Mutating a nanobody against an archaeal K Homology domain protein

The target is a K Homology domain-containing protein from Archaea.

Target sequence: MRCLGGLQVEGSKSYVKIPGDRIGALVGPNGTVKAVIERKLSVDLNVNSEDGTVQITLPPMSEDPTVLFRAKEIVTAIGRGFAPEHAFRLLNDEEIVFEVVDLREIVGRSPSDLKRLKGRVIGKEGKTRRIVEELSEANISVYGHTISIIGYPDQAAIAREAVSMLIGGSLHGTVYRFLHKKRRELKKQRLQLWEPTYRS

Starting nanobody, numbered sequentially along the chain: QVQLVESGGGLVQAGGSLRLSCAASGSISSEYIMGWYRQAPGKQRELVAAITSGGALSYADSVKGRFTISRDNAKNTVYLQMNSLKPGDTAVYYCNLYQWVNERTVQYWGQGTQVTVSS

A model of the two together, with the target as the first chain:
């Protein structure tokens, strides 16, 4: 590493570890998922298939250094169980946010408590998760010890509140009424953005 | 949580130089990007220069060769040396910090410092 009078001649590296069974999703058929991320963000990904370590390298004179963190978010999202096409919302729109709820911070490492909380969010045959996703317009992944959310900030906030209510033991009916109310509010806000400006 | 304090702005004649400083205090992650954006009246905020915790640099095309970003890791401070200033560099300059915390990005802004370049 060297710095010559304010010149920086080395790039930034960062690391994300993902579960081994998620490496295939990150790389994709013939490496196509990895290649899309690398091309669109102008970063290098080096995936260690033995331990799931992903090294992300930003070139030294990058035009947009924030892509380093965007790449970390996308790799993390795939590692947290999102299909690549859902994680690619982060790639295609800078306003999309990624959030993670770590269930171990709530109930510790008890396998039965983790299973119970995950079960409340997924619901019978996945019904609850689908309802949360549909009404919030966010994507949700339940994987390992986490619940992760991808969406615009207002969508993600709605989904996170619904998840928080479910984890906290709220009746599913109460959660669904909250979600229906929020969907109406989102639709009203979008209509207001399209209304003509009137002169008085 | 994190506070950013800019200093070093002011009034300068075209062709002159200024040095901006931005000190970060609070809980600073080992993985961050610090730098400056600027906003002239009626214009959108634009990236001027940034440096990552790993040392990668970025400059707007309009400032390449005239501005140099550097940092003092011991003080969590970045500097912007602005040489050969032009009236078009007149703007409020904002310090910005992106950091990686708890598997997500968190962003902070300073309050801004005025740079005015007279012809």
């Amino acid at each position: 590493m060297r710095c010559l009078g304010g010149l920086q001649v080395e790039g930034s590296k960062s690391y994300v570890k993902i579960p081994g069974d998620r490496i295939g999703a990150l790389v994709g058929p013939n490496g196509t998922v990895k290649a899309v991320i690398e091309r669109k963000l102008s970063v290098d990904l080096n995936v260690n298939s033995e331990d799931g370590t992903v090294q992300i390298t930003l070139p030294p004179m990058s035009e947009d250094p924030t892509v380093l963190f965007r790449a970390k978010e996308i790799v993390t999202a795939i590692g947290r169980g999102f299909a690549p096409e859902h994680a690619f919302r982060l790639l295609n729109d800078e306003e999309i946010v990624f959030e993670v709820v770590d269930l171990r911070e709530i109930v510790g490492r008890s396998p039965s408590d983790l299973k119970r909380l995950k079960g409340r969010v997924i619901g019978k045959e996945g019904k609850t998760r689908r309802i949360v996703e549909e009404l919030s317009e966010a994507n949700i992944s339940v994987y390992g010890h986490t619940i992760s959310i991808i969406g615009y900030p207002d969508q993600a906030a709605i989904a996170r509140e619904a998840v928080s209510m479910l984890i906290g033991g709220s009746l599913h009916g109460t959660v669904y009424r909250f979600l229906h109310k929020k969907r109406r509010e989102l639709k009203k806000q979008r209509l207001q953005l399209w209304e003509p400006t009137y002169r008085s | 949580q994190v506070q950013l304090v800019e200093s070093g702005g002011g009034l300068v004649q075209a062709g002159g130089s200024l040095r901006l400083s931005c000190a970060a205090s609070g809980s600073i992650s080992s993985e961050y990007i610090m730098g400056w954006y600027r906003q002239a009246p009626g214009k959108q905020r634009e990236l001027v220069a940034a440096i990552t915790s790993g040392g990668a640099l970025s400059y707007a095309d309009s400032v390449k060769g005239r501005f140099t970003i550097s940092r003092d890791n011991a003080k969590n401070t970045v500097y912007l040396q602005m040489n050969s200033l032009k009236p078009g560099d007149t703007a409020v300059y904002y310090c910005n910090l992106y950091q990686w915390v708890n598997e997500r990005t968190v962003q902070y802004w300073g309050q801004g410092t005025q740079v005015t370049v007279s012809s």

All structures here, and all verdicts on whether a mutation strengthens, weakens or preserves binding, are computed rather than measured.

1. As long as T52A is included, the binder is predicted to underperform its parent, the starting nanobody. T52, in CDR2, hydrogen bonds to target S12, whereas alanine only grazes that residue. Losing both the hydroxyl and some side-chain bulk, with nothing gained in return, is the likely cost. T52 stays.

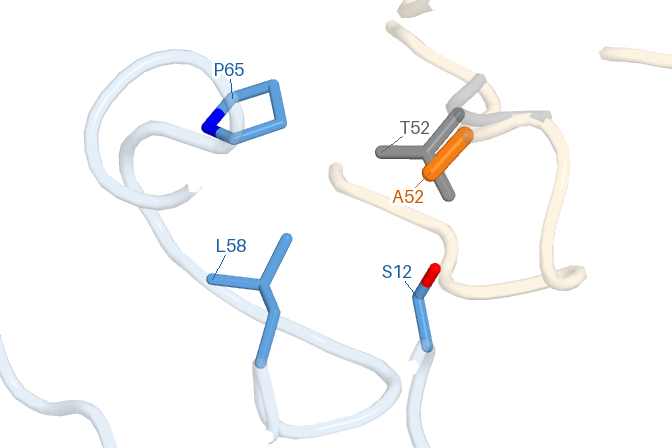
T52A near target S12, L58 and P65, with the old side chain in gray, the new one in orange and target residues in blue. These views use one predicted model apiece and draw its polar contacts as dashes; the discussion ignores those that don't recur across predictions.

2. The binder bearing A56Y is predicted to stick to the target better than the parent. This CDR2 alanine hardly reaches target E10, G11 and S12. Tyrosine lies against target M1, Q8, G11, S12, L58, P60 and P65, and hydrogen bonds to the backbone of P59 and S62. Binder L57 and S58 gain hydrogen bonds too, although T52 loses its bond to target S12. A broad ring with a polar tip seems well suited to these loops, which offer both packing surface and free backbone groups. This mutant becomes the parent.

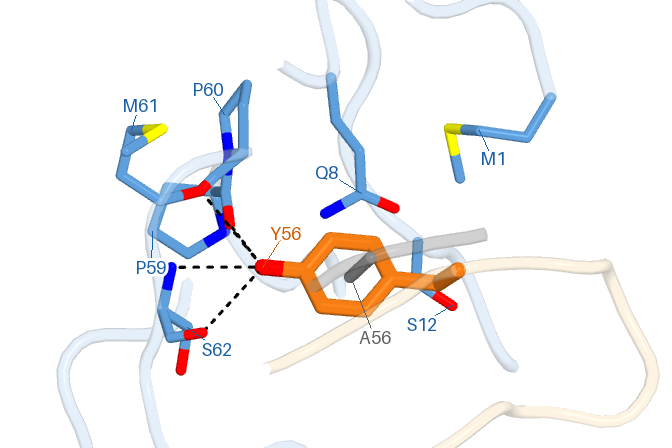
A56Y among target M1, Q8, S12 and P59 through S62.

3. When T52V+Q107R is introduced, the modelled complex is tighter. T52 now only skims target S12 and P65, and valine, similar in shape but nonpolar, settles against P65. Binder Y56 gives up its contacts with target M1 and P65. In CDR3, Q107 has no stable partner, and arginine puts a positive charge near target R70, hardly an obvious benefit. The valine is easier to rationalize, but neither mutation is tested alone. Both carry forward.

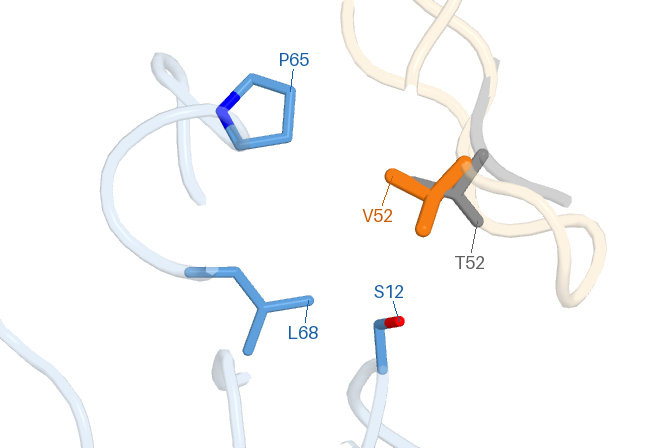
T52V beside target S12, P65 and L68.

4. With E31Q+S58K included, the binder is expected to fall far short of the parent. In CDR1, glutamine keeps the hydrogen bond to target S14 but reduces the salt bridge with target K72 to a hydrogen bond. In CDR2, lysine loses serine's bond to the backbone of target E63, and neighbouring Y56 trades its contacts with target Q8, P59 and M61 for a backbone bond to P60. The lost charge pair, the disturbed tyrosine or both could be responsible. Neither mutation is kept.

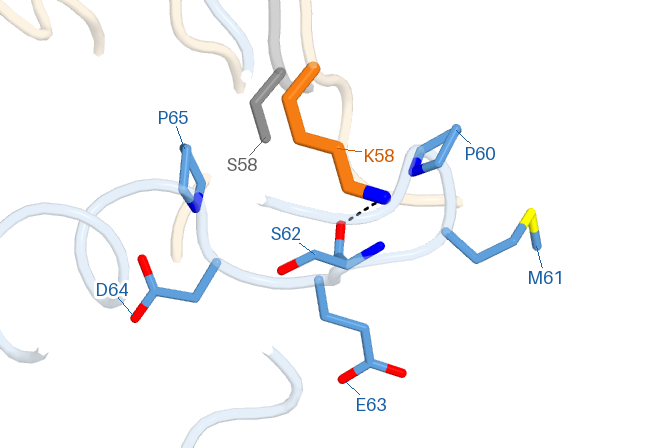
S58K along the target stretch from P60 to P65.

5. The binder bearing L57F is predicted to hold the target about as well as the parent. This CDR2 leucine only brushes target Q8, while phenylalanine rests on target G5 and bonds to Q8 through its own backbone. Binder Y56 regains target P65 but loses its bond to M61. The gains and losses appear to cancel, and L57 stays.

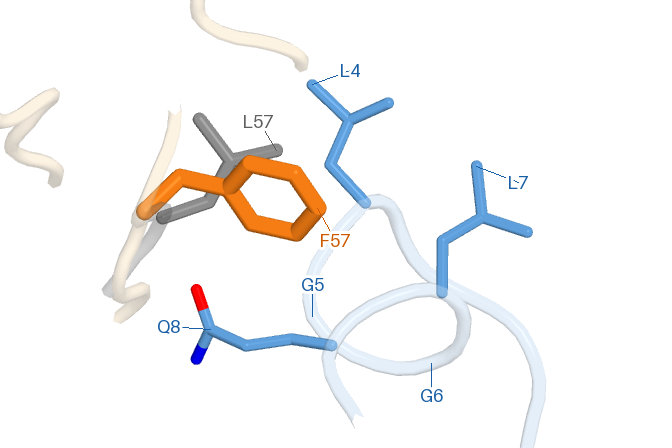
L57F next to target residues L4 through Q8.

6. When E31P is introduced, the computed complex is much weaker. Proline touches target F69 but can form neither the hydrogen bond to S14 nor the salt bridge with K72. This suggests that those polar contacts matter a good deal, though proline may also constrain the CDR1 backbone unfavorably. The parent keeps E31.

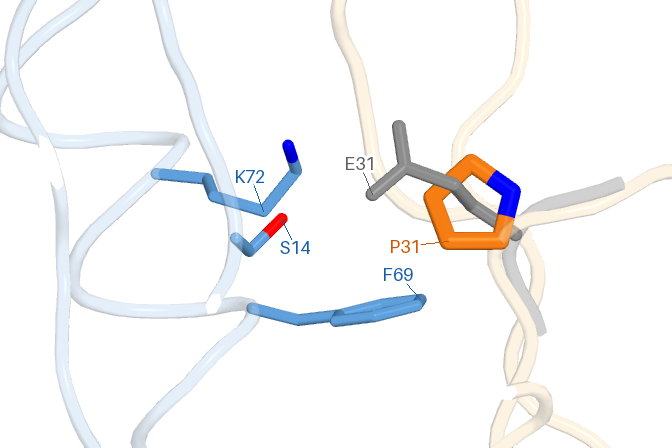
E31P with target S14, F69 and K72.

7. As long as it carries Y56K+S58Q, the binder is predicted to trail the parent by a wide margin. Lysine makes only glancing contact with target S12, L58, P59 and P60, giving up the tyrosine's packing and backbone bonds. Glutamine still bonds to the backbone of target S62 but loses E63 and P65. A flexible charged chain is probably a poor stand-in for the ring, but the blame cannot be divided between the mutations. Both are dropped.

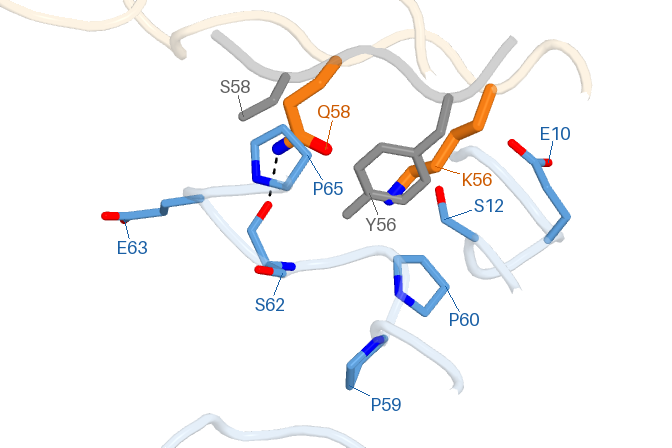
Y56K+S58Q near target S12, P59, P60, S62, E63 and P65.

8. The binder bearing N102I+R104M, both in CDR3, is expected to stick less well than the parent. N102 lightly touches target V100 and E105, whereas isoleucine finds no lasting contact. Methionine turns the arginine's marginal contact into packing against target E99 and V100, and binder E103 gains contact with target T76. These contacts do not explain the decline, and the pair alone cannot show which mutation causes it. The parent is unchanged.

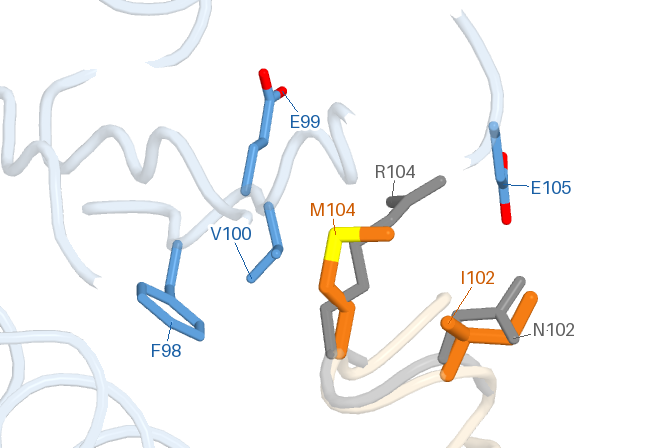
N102I+R104M facing target F98, E99, V100 and E105.

9. When Y56D is introduced, the predicted complex is weaker. Aspartate hydrogen bonds to the side chain and backbone of target S12, but it loses the ring's broad packing and the bonds to target P59, M61 and S62. Binder T105 also slips off target F69. Local polar bonds apparently cannot replace a side chain that spans the site, so Y56 stays.

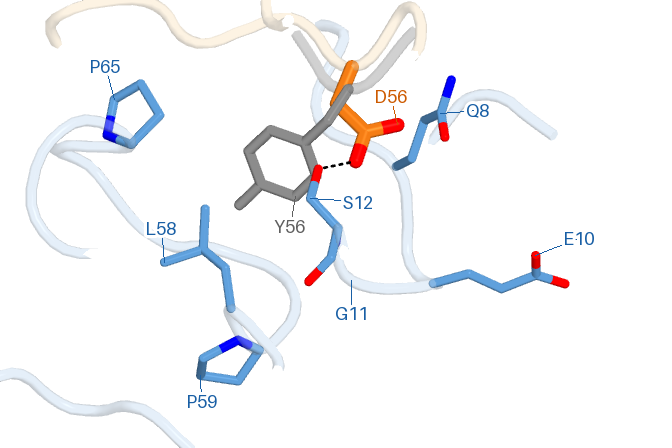
Y56D with target Q8, G11, S12, L58 and P59.

10. With Y56I included, the binder is predicted to do far worse than the parent. Isoleucine retains packing only against target S12 and has no polar tip to bond with the loop backbone. Hydrophobicity alone does not seem to satisfy this site, and a short, branched side chain may fit it awkwardly. The mutation is discarded.

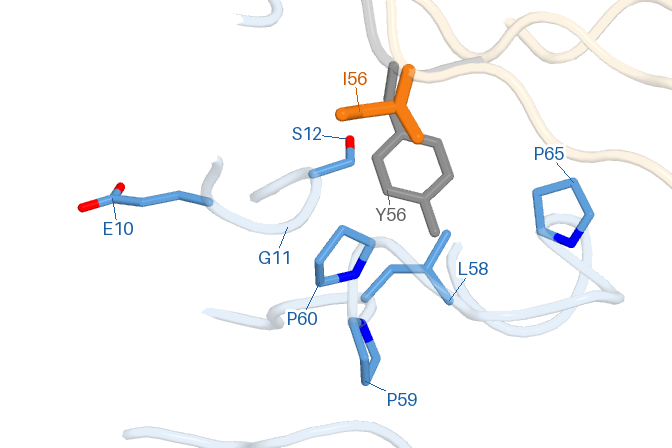
Y56I with target G11, S12, L58, P59 and P60.

11. The binder bearing Y98R is computed to stick about as well as the parent. At this CDR3 position, arginine preserves the tyrosine's contacts with target T66 and F69, presumably through its long aliphatic stem, and adds a salt bridge with target E94. Elsewhere, binder L47 gains target D64, Y56 swaps target P60 for P65, and T105 loses target F69. The new charge pair brings no clear net gain amid this reshuffling, and Y98 stays.

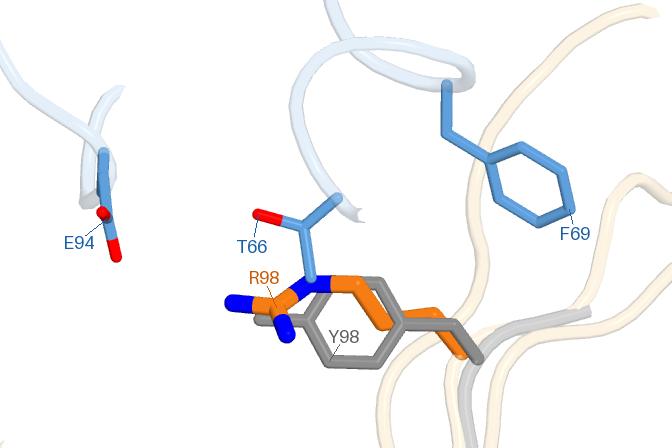
Y98R beside target T66, F69 and E94.

12. When W100L is introduced, the modelled complex is far weaker. This CDR3 tryptophan lies across a target helix, covering F69, K72, E73 and T76, of which leucine reaches only F69 and K72. Binder E31 also loses its bond to target S14, and E103 its salt bridge with target R80. The large, flat indole probably both covers the helix and helps seat the surrounding residues. W100 is retained.

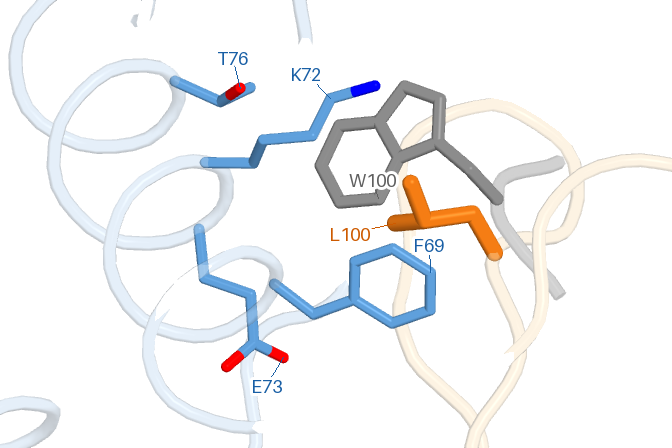
W100L against target F69, K72, E73 and T76.

13. As long as E103P is included, the binder is expected to track the parent closely. This CDR3 glutamate forms a salt bridge with target R80, and proline exchanges it for nonpolar contact with target V100. Either the bridge is worth little, as is common for exposed ones, or the new packing makes up for it. The parent keeps E103.

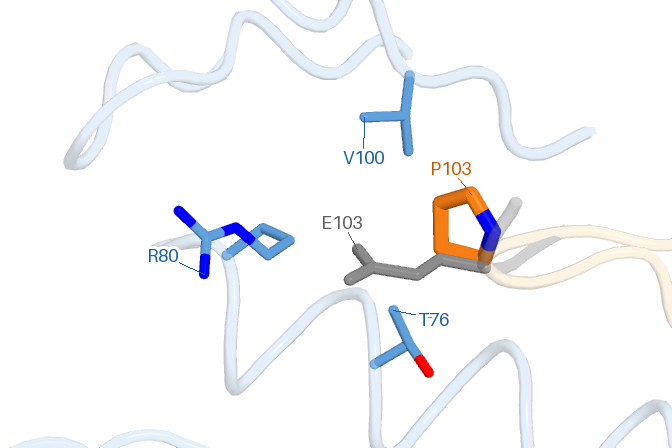
E103P near target T76, R80 and V100.

14. The binder bearing S58A is predicted to bind about as well as the parent. Alanine still sits against target P65 but gives up serine's hydrogen bonds to the backbone of target S62 and E63. Those bonds therefore look dispensable, and small size may matter more here than the hydroxyl. With nothing gained, S58 stays.

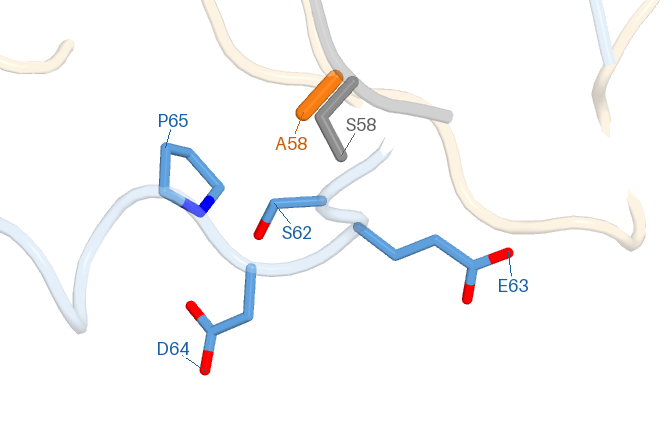
S58A beside target S62, E63, D64 and P65.

15. When R104M is introduced alone, the predicted complex is tighter. Arginine only skirts the target strand at F98, E99 and V100, while methionine nestles against E99 and V100. A flexible, uncharged side chain seems to lie more comfortably on this surface. Mutant 8 makes the same change in the same parent, so its decline points to N102I, at least in that combination. R104M joins the parent.

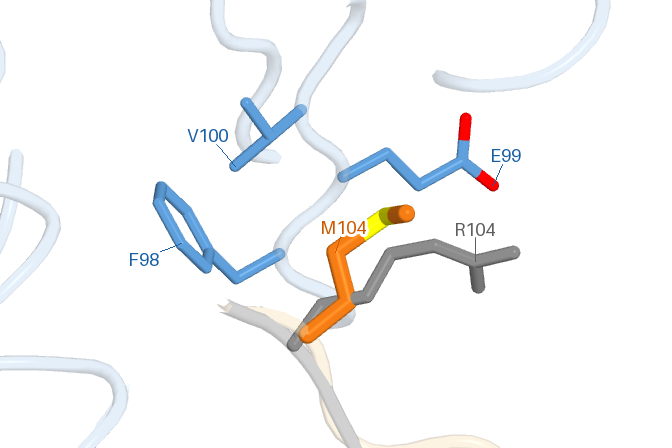
R104M against target F98, E99 and V100.

16. With S58R included, the binder is predicted to underperform the new parent. Arginine bonds to the backbone of target P60 and S62 and leans on M61 and S62, but leaves E63 and P65. Meanwhile binder Y56 loses its packing against target Q8 and its bonds to P59 and M61. The same losses accompany lysine in mutant 4, suggesting that a long side chain here competes with Y56 for the loop. S58 is retained.

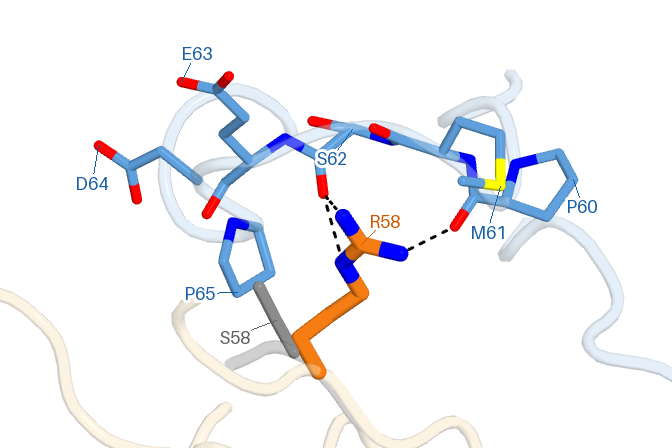
S58R along target residues P60 through P65.

17. The binder bearing W100H is expected to stick far less well than the parent. Histidine keeps contact with target F69 and K72 but loses E73, and a new bond from binder R107 to the backbone of target E94 does not rescue it. Taken with leucine, this suggests that neither a smaller aromatic ring nor a smaller hydrophobe covers enough of the helix. W100 stays.

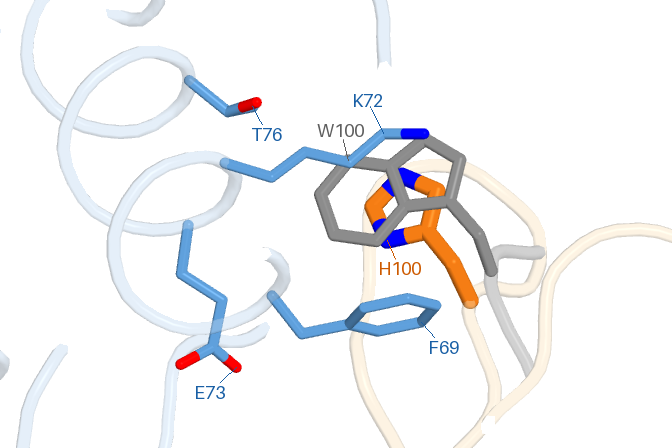
W100H against target F69, K72, E73 and T76.

18. When Y56G is introduced, the computed complex is weaker. Removing the side chain leaves only a faint contact with target S12, and binder L57 loses its backbone bond to target Q8. This again fits a need for the tyrosine's reach, though the contacts do not explain why glycine and aspartate cost less than isoleucine. Y56 is kept.

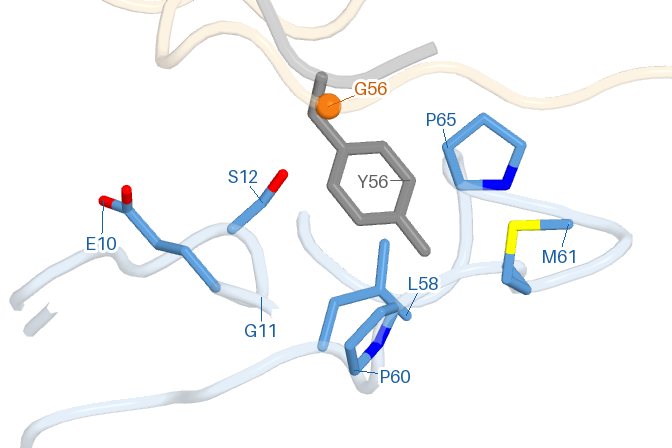
Y56G with target G11, S12, L58, P60 and M61.

The best design overall is mutant 15, which carries T52V+A56Y+R104M+Q107R. It is predicted to bind far better than the starting nanobody, and its interface is modelled with confidence.

Final sequence: QVQLVESGGGLVQAGGSLRLSCAASGSISSEYIMGWYRQAPGKQRELVAAIVSGGYLSYADSVKGRFTISRDNAKNTVYLQMNSLKPGDTAVYYCNLYQWVNEMTVRYWGQGTQVTVSS

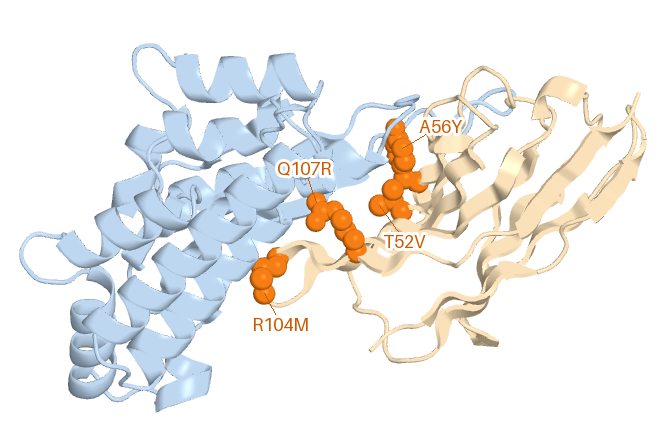
The whole final complex, with the target in pale blue, the binder in pale orange and the side chains that differ from the start as orange spheres.

For this target, the predictions favor a binder built around two large aromatics. Y56 lies among target Q8, G11, S12, L58 and P60 while bonding to the loop backbone, and W100 covers the target helix at F69, K72 and E73. Every replacement tried at either position lowers predicted binding. Glutamate is favored at binder position 31, opposite target S14 and K72, and methionine is preferred over arginine at 104, against target E99 and V100.

Around these, the predictions favor a small residue at binder position 58, either serine or alanine. V52 against target P65 looks useful, but its benefit cannot be separated from that of R107, which in the final model forms a salt bridge with target E73 while staying close to R70. Binder I33 and T105 also contact the helix but are untested. Positions 57, 98 and 103 each accept the one alternative tried, with no predicted gain.

The changes to avoid, on these predictions, are shrinking Y56 or W100, putting proline at 31, crowding Y56 with a long side chain at 58 and, probably, putting isoleucine at 102. Alanine at 52 is also disfavored, at least in the starting nanobody. Before crediting a new hydrogen bond or salt bridge, check what the neighbouring residues give up for it.